The target was an archaeal protein, DNA polymerase subunit beta.

Target sequence: MAKEWPRWSERIAEAAEEILGPCEAYVFGSTVKGTATGASDVDILIISDRIPASNRGRGMLKAEIEEKAGLPLYHPFQIHLATREEAQENPVYRSATREGKPLKPRPSSS

Starting minibinder: MNGEEKEDLKTLKFLQKNATPEILREMLKGFPSKRVFFNYLVEKATFFLSKRKAYEFKAKIKSLLTQ

Here is the predicted structure of the unmutated complex.
């Protein structure tokens, strides 16, 4: 599963868009920089203003995204949920948007 | 730090020290599924802990939930 992270990452981004509507998604961290160890997760950032404020709501949303993406209960992906404001305020998330790999179920002009 | 965040931190610290399969099974009863419960715990760990410590916590919880 971790070896196929690009394919699974795209599935996660698609699932997020189906649930949240248009959103930004990025793969970031050691996986993208080539510094990953065998113990590292694949980091994915989902940015949407529809992300709930509470940890309970975010846990439910993440579970829904995982289920729609077809992920097993235990998987190597770390899914980060952030509002646009949180992504601008958090240095790690800002770096993800600048240095990460964008994931694109971008609804281009069809 | 608000009141929900204080409760989340207390829960996280308790589990870092004391988690057992029995404790987790009892807590699980308050959640609609194991997937929701697991993600709830991981969300807390990600919020409060370093990346390495959050990874270690996630692995520990996974191990305890599969016993």
């Amino acid at each position: 599963m971790a070896k196929e992270w690009p394919r699974w990452s795209e599935r996660i981004a698609e699932a997020a868009e189906e649930i949240l509507g248009p959103c930004e998604a990025y793969v970031f961290g050691s996986t993208v920089k080539g510094t990953a160890t065998g113990a590292s997760d694949v980091d994915i950032l989902i940015i949407s203003d529809r992300i709930p404020a509470s940890n309970r709501g975010r846990g439910m949303l993440k579970a829904e995204i995982e289920e729609k993406a077809g992920l097993p209960l235990y998987h190597p992906f770390q899914i980060h949920l952030a509002t646009r404001e949180e992504a601008q305020e958090n240095p790690v998330y800002r770096s993800a948007t600048r240095e990460g790999k964008p994931l694109k179920p971008r609804p281009s002009s069809s | 730090m608000n009141g929900e965040e204080k409760e989340d931190l207390k829960t996280l610290k308790f589990l870092q020290k004391n988690a057992t399969p029995e404790i987790l099974r009892e807590m699980l009863k308050g959640f609609p599924s194991k997937r929701v419960f697991f993600n709830y715990l991981v969300e807390k760990a990600t919020f409060f802990l370093s990346k390495r410590k959050a990874y270690e916590f996630k692995a520990k919880i996974k191990s305890l939930l599969t016993q």

All structures and binding outcomes here came from computed models of the complex, not from measurements.

## Variant 1: position 65

The first substitution was L to V at position 65, in helix 4 of the binder, where the leucine only grazed target Y74. According to the model, it likely diminished binding, and the starting design remained the parent sequence. The variant could not be placed reliably on the target, and so faint a contact did not explain the loss.

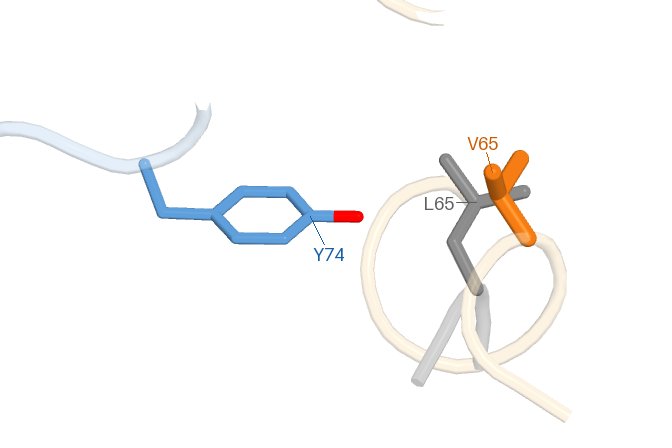
L to V at position 65 beside target Y74, with the old side chain gray, the new one orange and the target residue blue. Dashes in these pictures mark polar contacts in a single prediction; only those that persist from model to model count as bonds in the text.

## Variant 2: positions 4 and 35

This variant combined E to R at position 4 (helix 1) with R to K at position 35 (helix 3). Binder E4 brushed target S54 and R56. Binder R35 lay against target A63, E66 and L73, with a salt bridge to E66 and a hydrogen bond to the L71 backbone. The pair was a predicted loss for binding and was dropped. No dependable binding mode emerged. Lysine keeps the charge but may not reproduce the hydrogen bonding of arginine's guanidinium group, although neither substitution was tested alone.

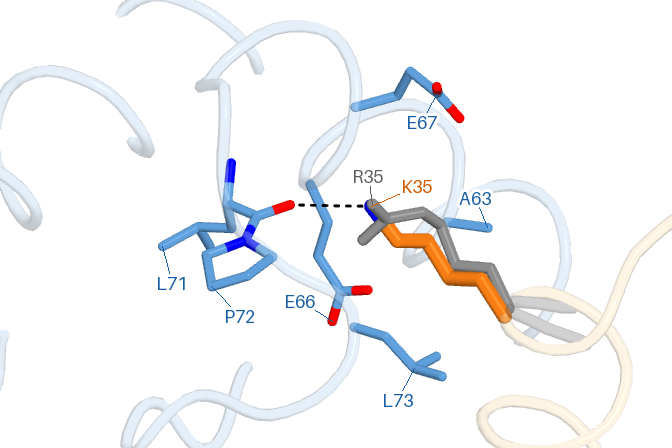
R to K at position 35, with target A63, E66, E67, L71, P72 and L73.

## Variant 3: position 58

K to N at position 58 replaced a helix 4 lysine that formed a salt bridge with target D41. In the prediction, the change seemed to hurt, and the parent sequence stood. The variant's placement was uncertain, but a short, neutral asparagine cannot form that salt bridge, which probably helped hold the helix against the target.

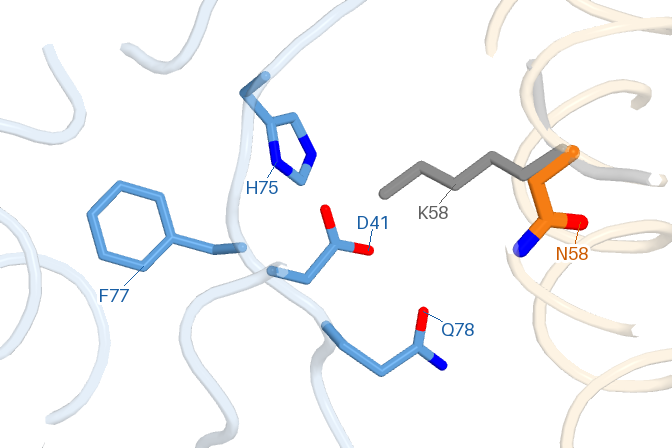
K to N at position 58, laid onto the parent's pose, with target D41, H75, F77 and Q78.

## Variant 4: position 30

G to K at position 30 changed a helix 2 glycine in marginal contact with target R56. When it was modeled, the complex was essentially unaffected, and the substitution was not kept. The lysine found no consistent partner, so its added length and charge apparently went unused.

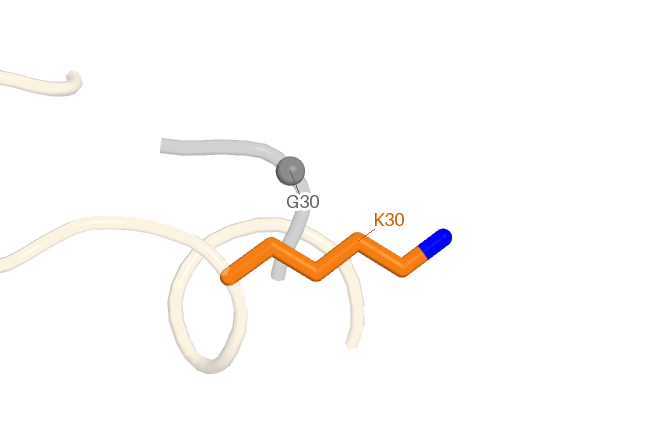
G to K at position 30, with no target residue near enough to draw.

## Variant 5: position 66

T to S at position 66 removed a methyl group from a helix 4 residue resting on target Y74. The model indicated that this likely had no effect on binding, and the threonine stayed. Serine only skimmed the tyrosine, suggesting that close packing here contributed little.

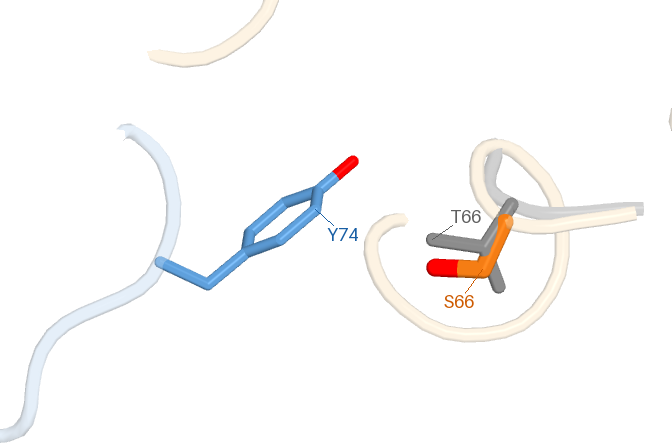
T to S at position 66, beside target Y74.

## Variant 6: position 46

T to F at position 46 replaced a helix 3 threonine that was hydrogen-bonded to target Q78. The substitution was a large predicted gain for binding, and the variant became the parent sequence.

The phenylalanine lay against Q78 and H80 on a target strand. Elsewhere, binder R35 gained a hydrogen bond to the backbone of target P72, while binder Y55 gained a hydrogen bond to target D43 and contact with Q78. Glutamine and histidine are polar, but both offer flat surfaces to a ring. Covering them was probably worth more than the threonine's hydrogen bond, and it may have seated the neighboring residues better.

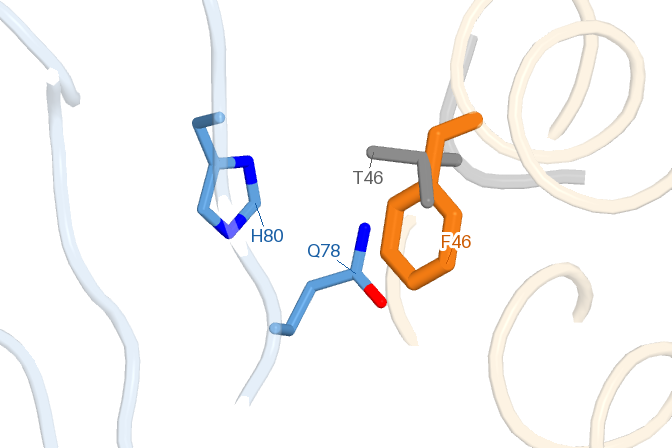
T to F at position 46, with target Q78 and H80.

## Variant 7: position 47

F to S at position 47 removed a helix 3 ring that leaned on target N55. The change seemed to do nothing to predicted binding and was not carried forward. Serine kept only a glancing contact with the asparagine, so this ring apparently bore little of the load.

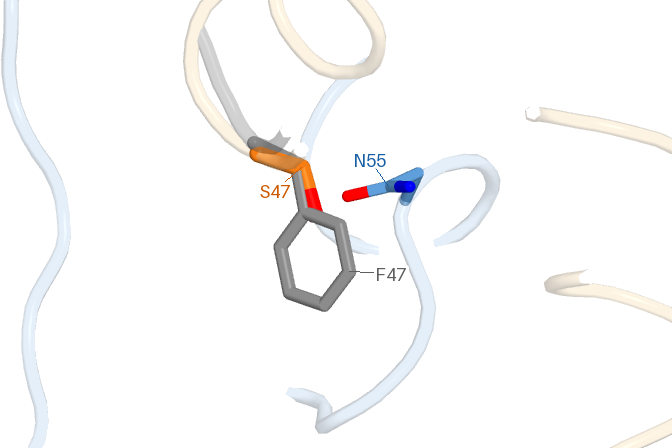
F to S at position 47, beside target N55.

## Variant 8: position 46

F to V at position 46 exchanged the ring covering target Q78 and H80 for a small, branched side chain. The modeled complex was destabilized, and the parent sequence kept F46. Valine scarcely reached Q78 and no longer met H80, and binder Y55 lost its hydrogen bond to target D43 and its contact with Q78. Valine is about the size of threonine, which suggested that the site needed reach and surface area as well as hydrophobicity.

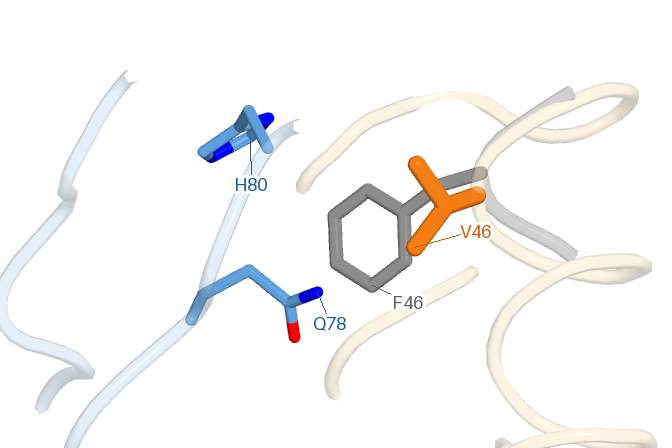
F to V at position 46, with target Q78 and H80.

## Variant 9: position 34

K to E at position 34 reversed the charge of a helix 3 residue lying against target L73. From what the model showed, this likely enhanced binding, and it entered the parent sequence. The glutamate kept the leucine contact and added a hydrogen bond to target Y74 in the same loop. A carboxylate can accept a hydrogen bond where lysine cannot, which may have provided the advantage in this background.

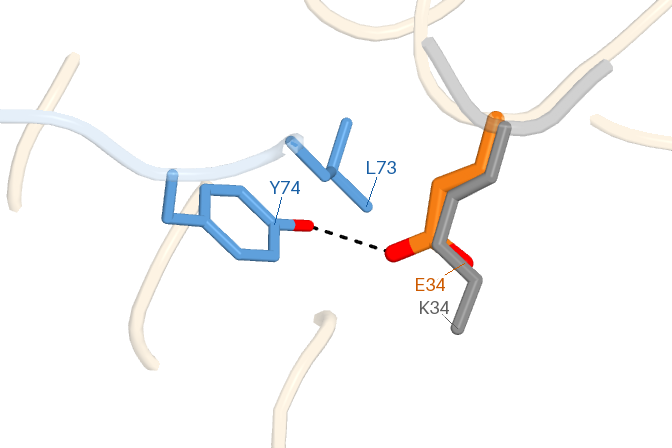
K to E at position 34, with target L73 and Y74.

## Variant 10: position 51

K to F at position 51 replaced a helix 4 lysine that was salt-bridged to target D43. It was a computed gain for binding and was carried forward. The salt bridge disappeared, and the ring settled against target H80, V92 and Y93. Burying this aromatic and aliphatic patch probably outweighed the charge pair, since charged groups pay a price for giving up water.

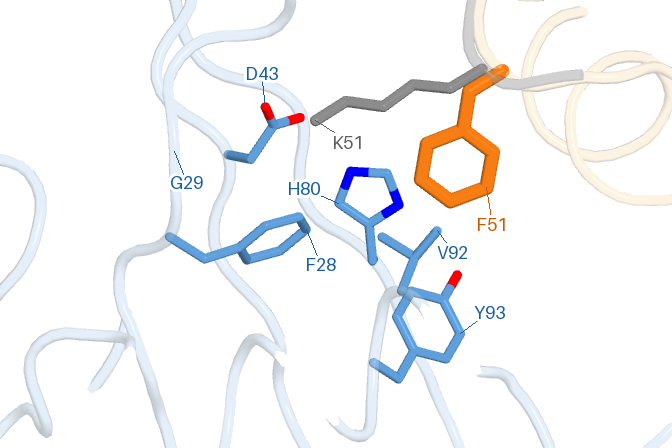
K to F at position 51, with target residues including D43, H80, V92 and Y93.

## Variant 11: positions 46 and 51

F to E at position 46 was paired with F to K at position 51. In the parent sequence, F46 covered target Q78 and H80, and F51 met target H80, V92 and Y93. Together the changes seemed to hurt predicted binding badly, and neither was kept.

Binder E46 formed a salt bridge with target K62 and a hydrogen bond to Q78, and binder K51 again paired with target D43. Binder E43 picked up contacts, but binder R35, N39 and Y55 lost interactions with target E67, K62 and D41, respectively. The new charge pairs apparently could not replace the aromatic packing, though this variant did not separate the two substitutions.

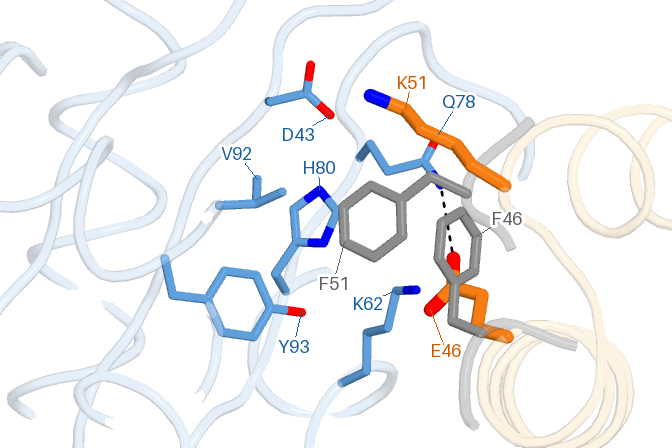
F to E at position 46 and F to K at position 51, with target D43, K62, Q78, H80, V92 and Y93.

## Variant 12: position 46

F to E at position 46 was next made alone, replacing the ring on target Q78 and H80 while leaving binder F51 in place. When it was modeled, the complex was strongly destabilized, and the parent sequence was unchanged.

The glutamate again bridged to target K62, but the packing on Q78 and H80 was gone from this position. Among other shifts, binder N39 lost its hydrogen bond to target K62, and binder Y55 lost its bond to target D43. This substitution was therefore sufficient for a large predicted loss, probably because a carboxylate is costly to bury and covers the strand poorly.

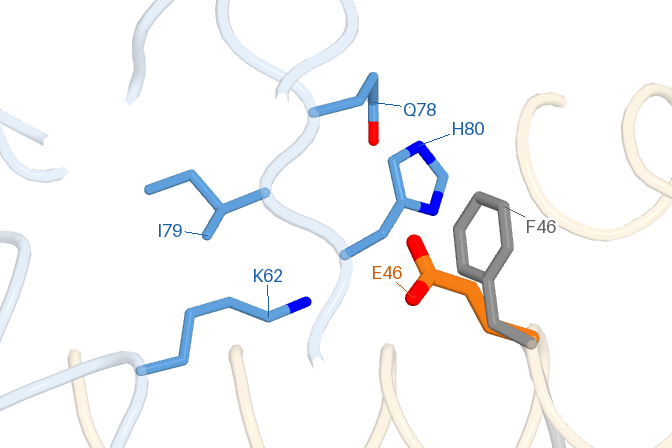
F to E at position 46, with target K62, Q78, I79 and H80.

## Variant 13: position 55

Y to K at position 55 replaced a helix 4 tyrosine that touched target D41 and Q78 and was hydrogen-bonded to D43. By the model's account, this likely had no effect on binding, and the tyrosine was retained. Lysine formed a salt bridge with target D43, which plausibly made up for the lost ring contacts on this acidic patch.

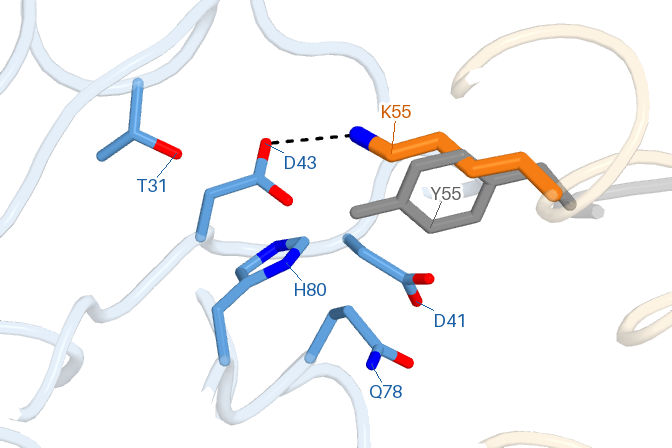
Y to K at position 55, with target T31, D41, D43, Q78 and H80.

## Variant 14: positions 23 and 52

This variant carried I to E at position 23 (helix 2) and R to K at position 52 (helix 4). The isoleucine had no lasting contact with the target, and the arginine only just reached target K33. The pair was predicted to be binding-neutral and was not adopted. Neither new residue engaged the target consistently, although binder Y40 and E43 gained contact with target N55. Both substitutions were probably too peripheral to matter.

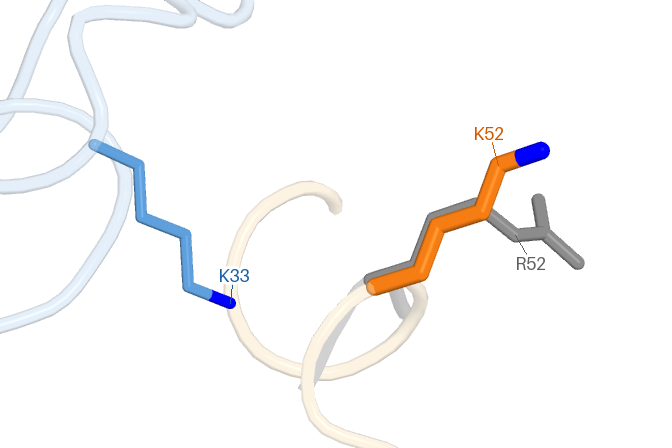
R to K at position 52, near target K33.

## Variant 15: position 35

R to Y at position 35 changed a well-connected helix 3 residue. The arginine lay along target A63, E66, E67 and L73, formed salt bridges with E66 and E67, and was hydrogen-bonded to the backbone of L71 and P72. In the model, the change seemed to hurt severely, and the arginine stayed.

Tyrosine preserved the packing and the backbone hydrogen bonds, and also rested on target P72, but the salt bridges were lost. With so much else intact, the likeliest cause was the missing positive charge beside the target's glutamates.

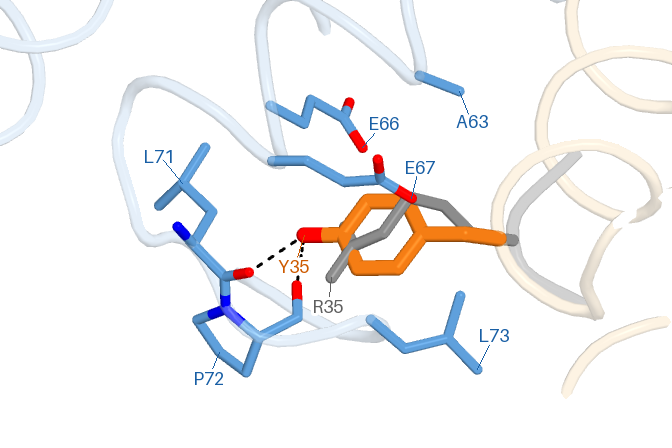
R to Y at position 35, with target A63, E66, E67, L71, P72 and L73.

## Variant 16: positions 40 and 44

Y to W at position 40 and K to I at position 44 were made together in helix 3. The tyrosine sat against target R56, and the lysine made light contact with target N55. With both modeled, the complex was stabilized, and the variant became the parent sequence.

Binder W40 spanned target N55 and R56, and binder I44 and E43 also closed in on N55. Farther away, binder Y55 gained a hydrogen bond to target H80. The larger ring and the branched hydrophobic residue may have enclosed this part of the target helix more fully, but neither could be credited separately.

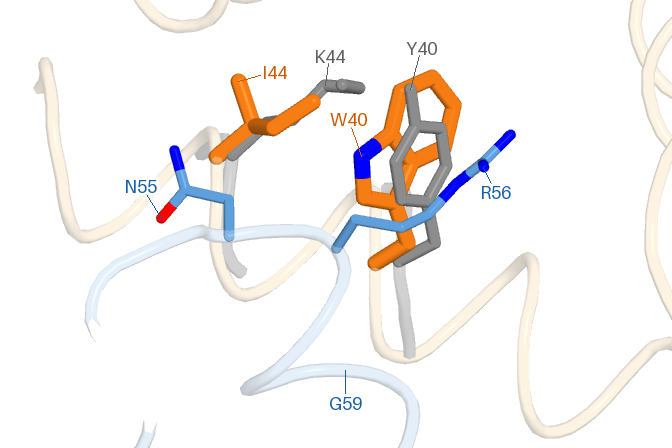
Y to W at position 40 and K to I at position 44, with target N55, R56 and G59.

## Variant 17: position 34

E to K at position 34 put the starting residue back in place of a glutamate that touched target L73 and Y74 and was hydrogen-bonded to Y74. The model suggested that this likely had no effect on binding, and the parent sequence kept E34.

Lysine retained only the L73 contact, and binder Y55 lost its hydrogen bond to target H80. The contacts did not explain why undoing an earlier gain cost so little. The bond to target Y74 may have mattered less once positions 40, 44 and 51 had changed.

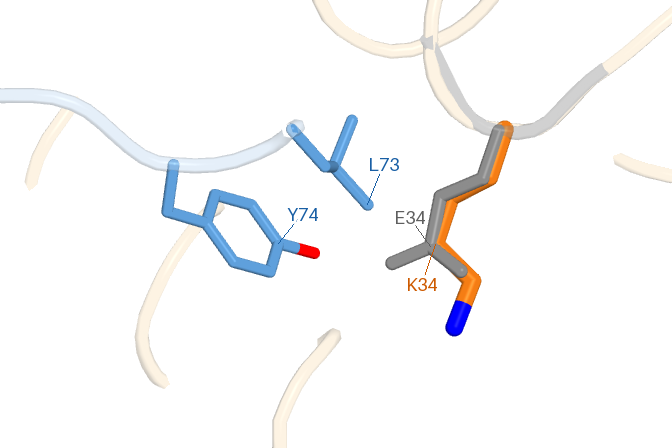
E to K at position 34, with target L73 and Y74.

## Final design

Variant 16 was the best design overall, with far better predicted binding than the start. It carried K to E at position 34, Y to W at position 40, K to I at position 44, T to F at position 46 and K to F at position 51, and its interface was modeled with confidence.

Final sequence: MNGEEKEDLKTLKFLQKNATPEILREMLKGFPSERVFFNWLVEIAFFFLSFRKAYEFKAKIKSLLTQ

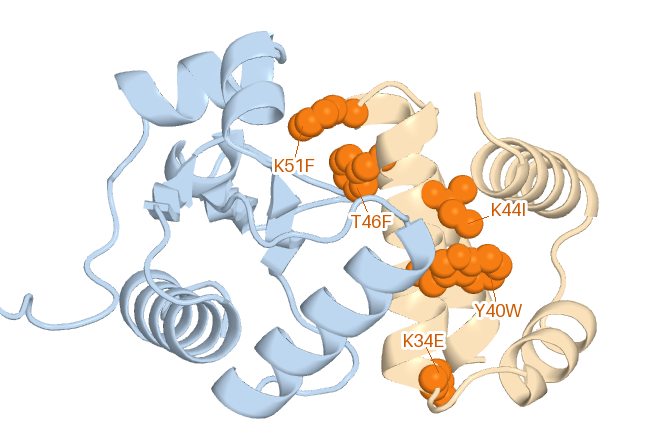
The final complex, with the target pale blue, the binder pale orange and the side chains that differ from the start as orange spheres.

## What the predictions favored

Binder helices 3 and 4 carried most of the interface. The clearest preferences were for phenylalanine at position 46, covering target Q78 and H80, and arginine at position 35, pairing with target E66 and E67 while bonding to the adjacent loop backbone. The predictions also favored phenylalanine at position 51 against target H80, V92 and Y93, and lysine at position 58 beside target D41. Tryptophan at 40 and isoleucine at 44 were favored as a pair, around target N55 and R56.

Glutamate at binder position 34 helped in one background and was dispensable in another. Position 55 accepted tyrosine or lysine, both of which reached target D43. The substitutions tried at binder positions 23, 30, 47, 52 and 66 made little predicted difference.

The predictions argued against a small or acidic residue at binder position 46, even one that added a salt bridge, and against removing the positive charge at 35 or 58. Valine at 65 was also disfavored, as was the combination of arginine at 4 with lysine at 35.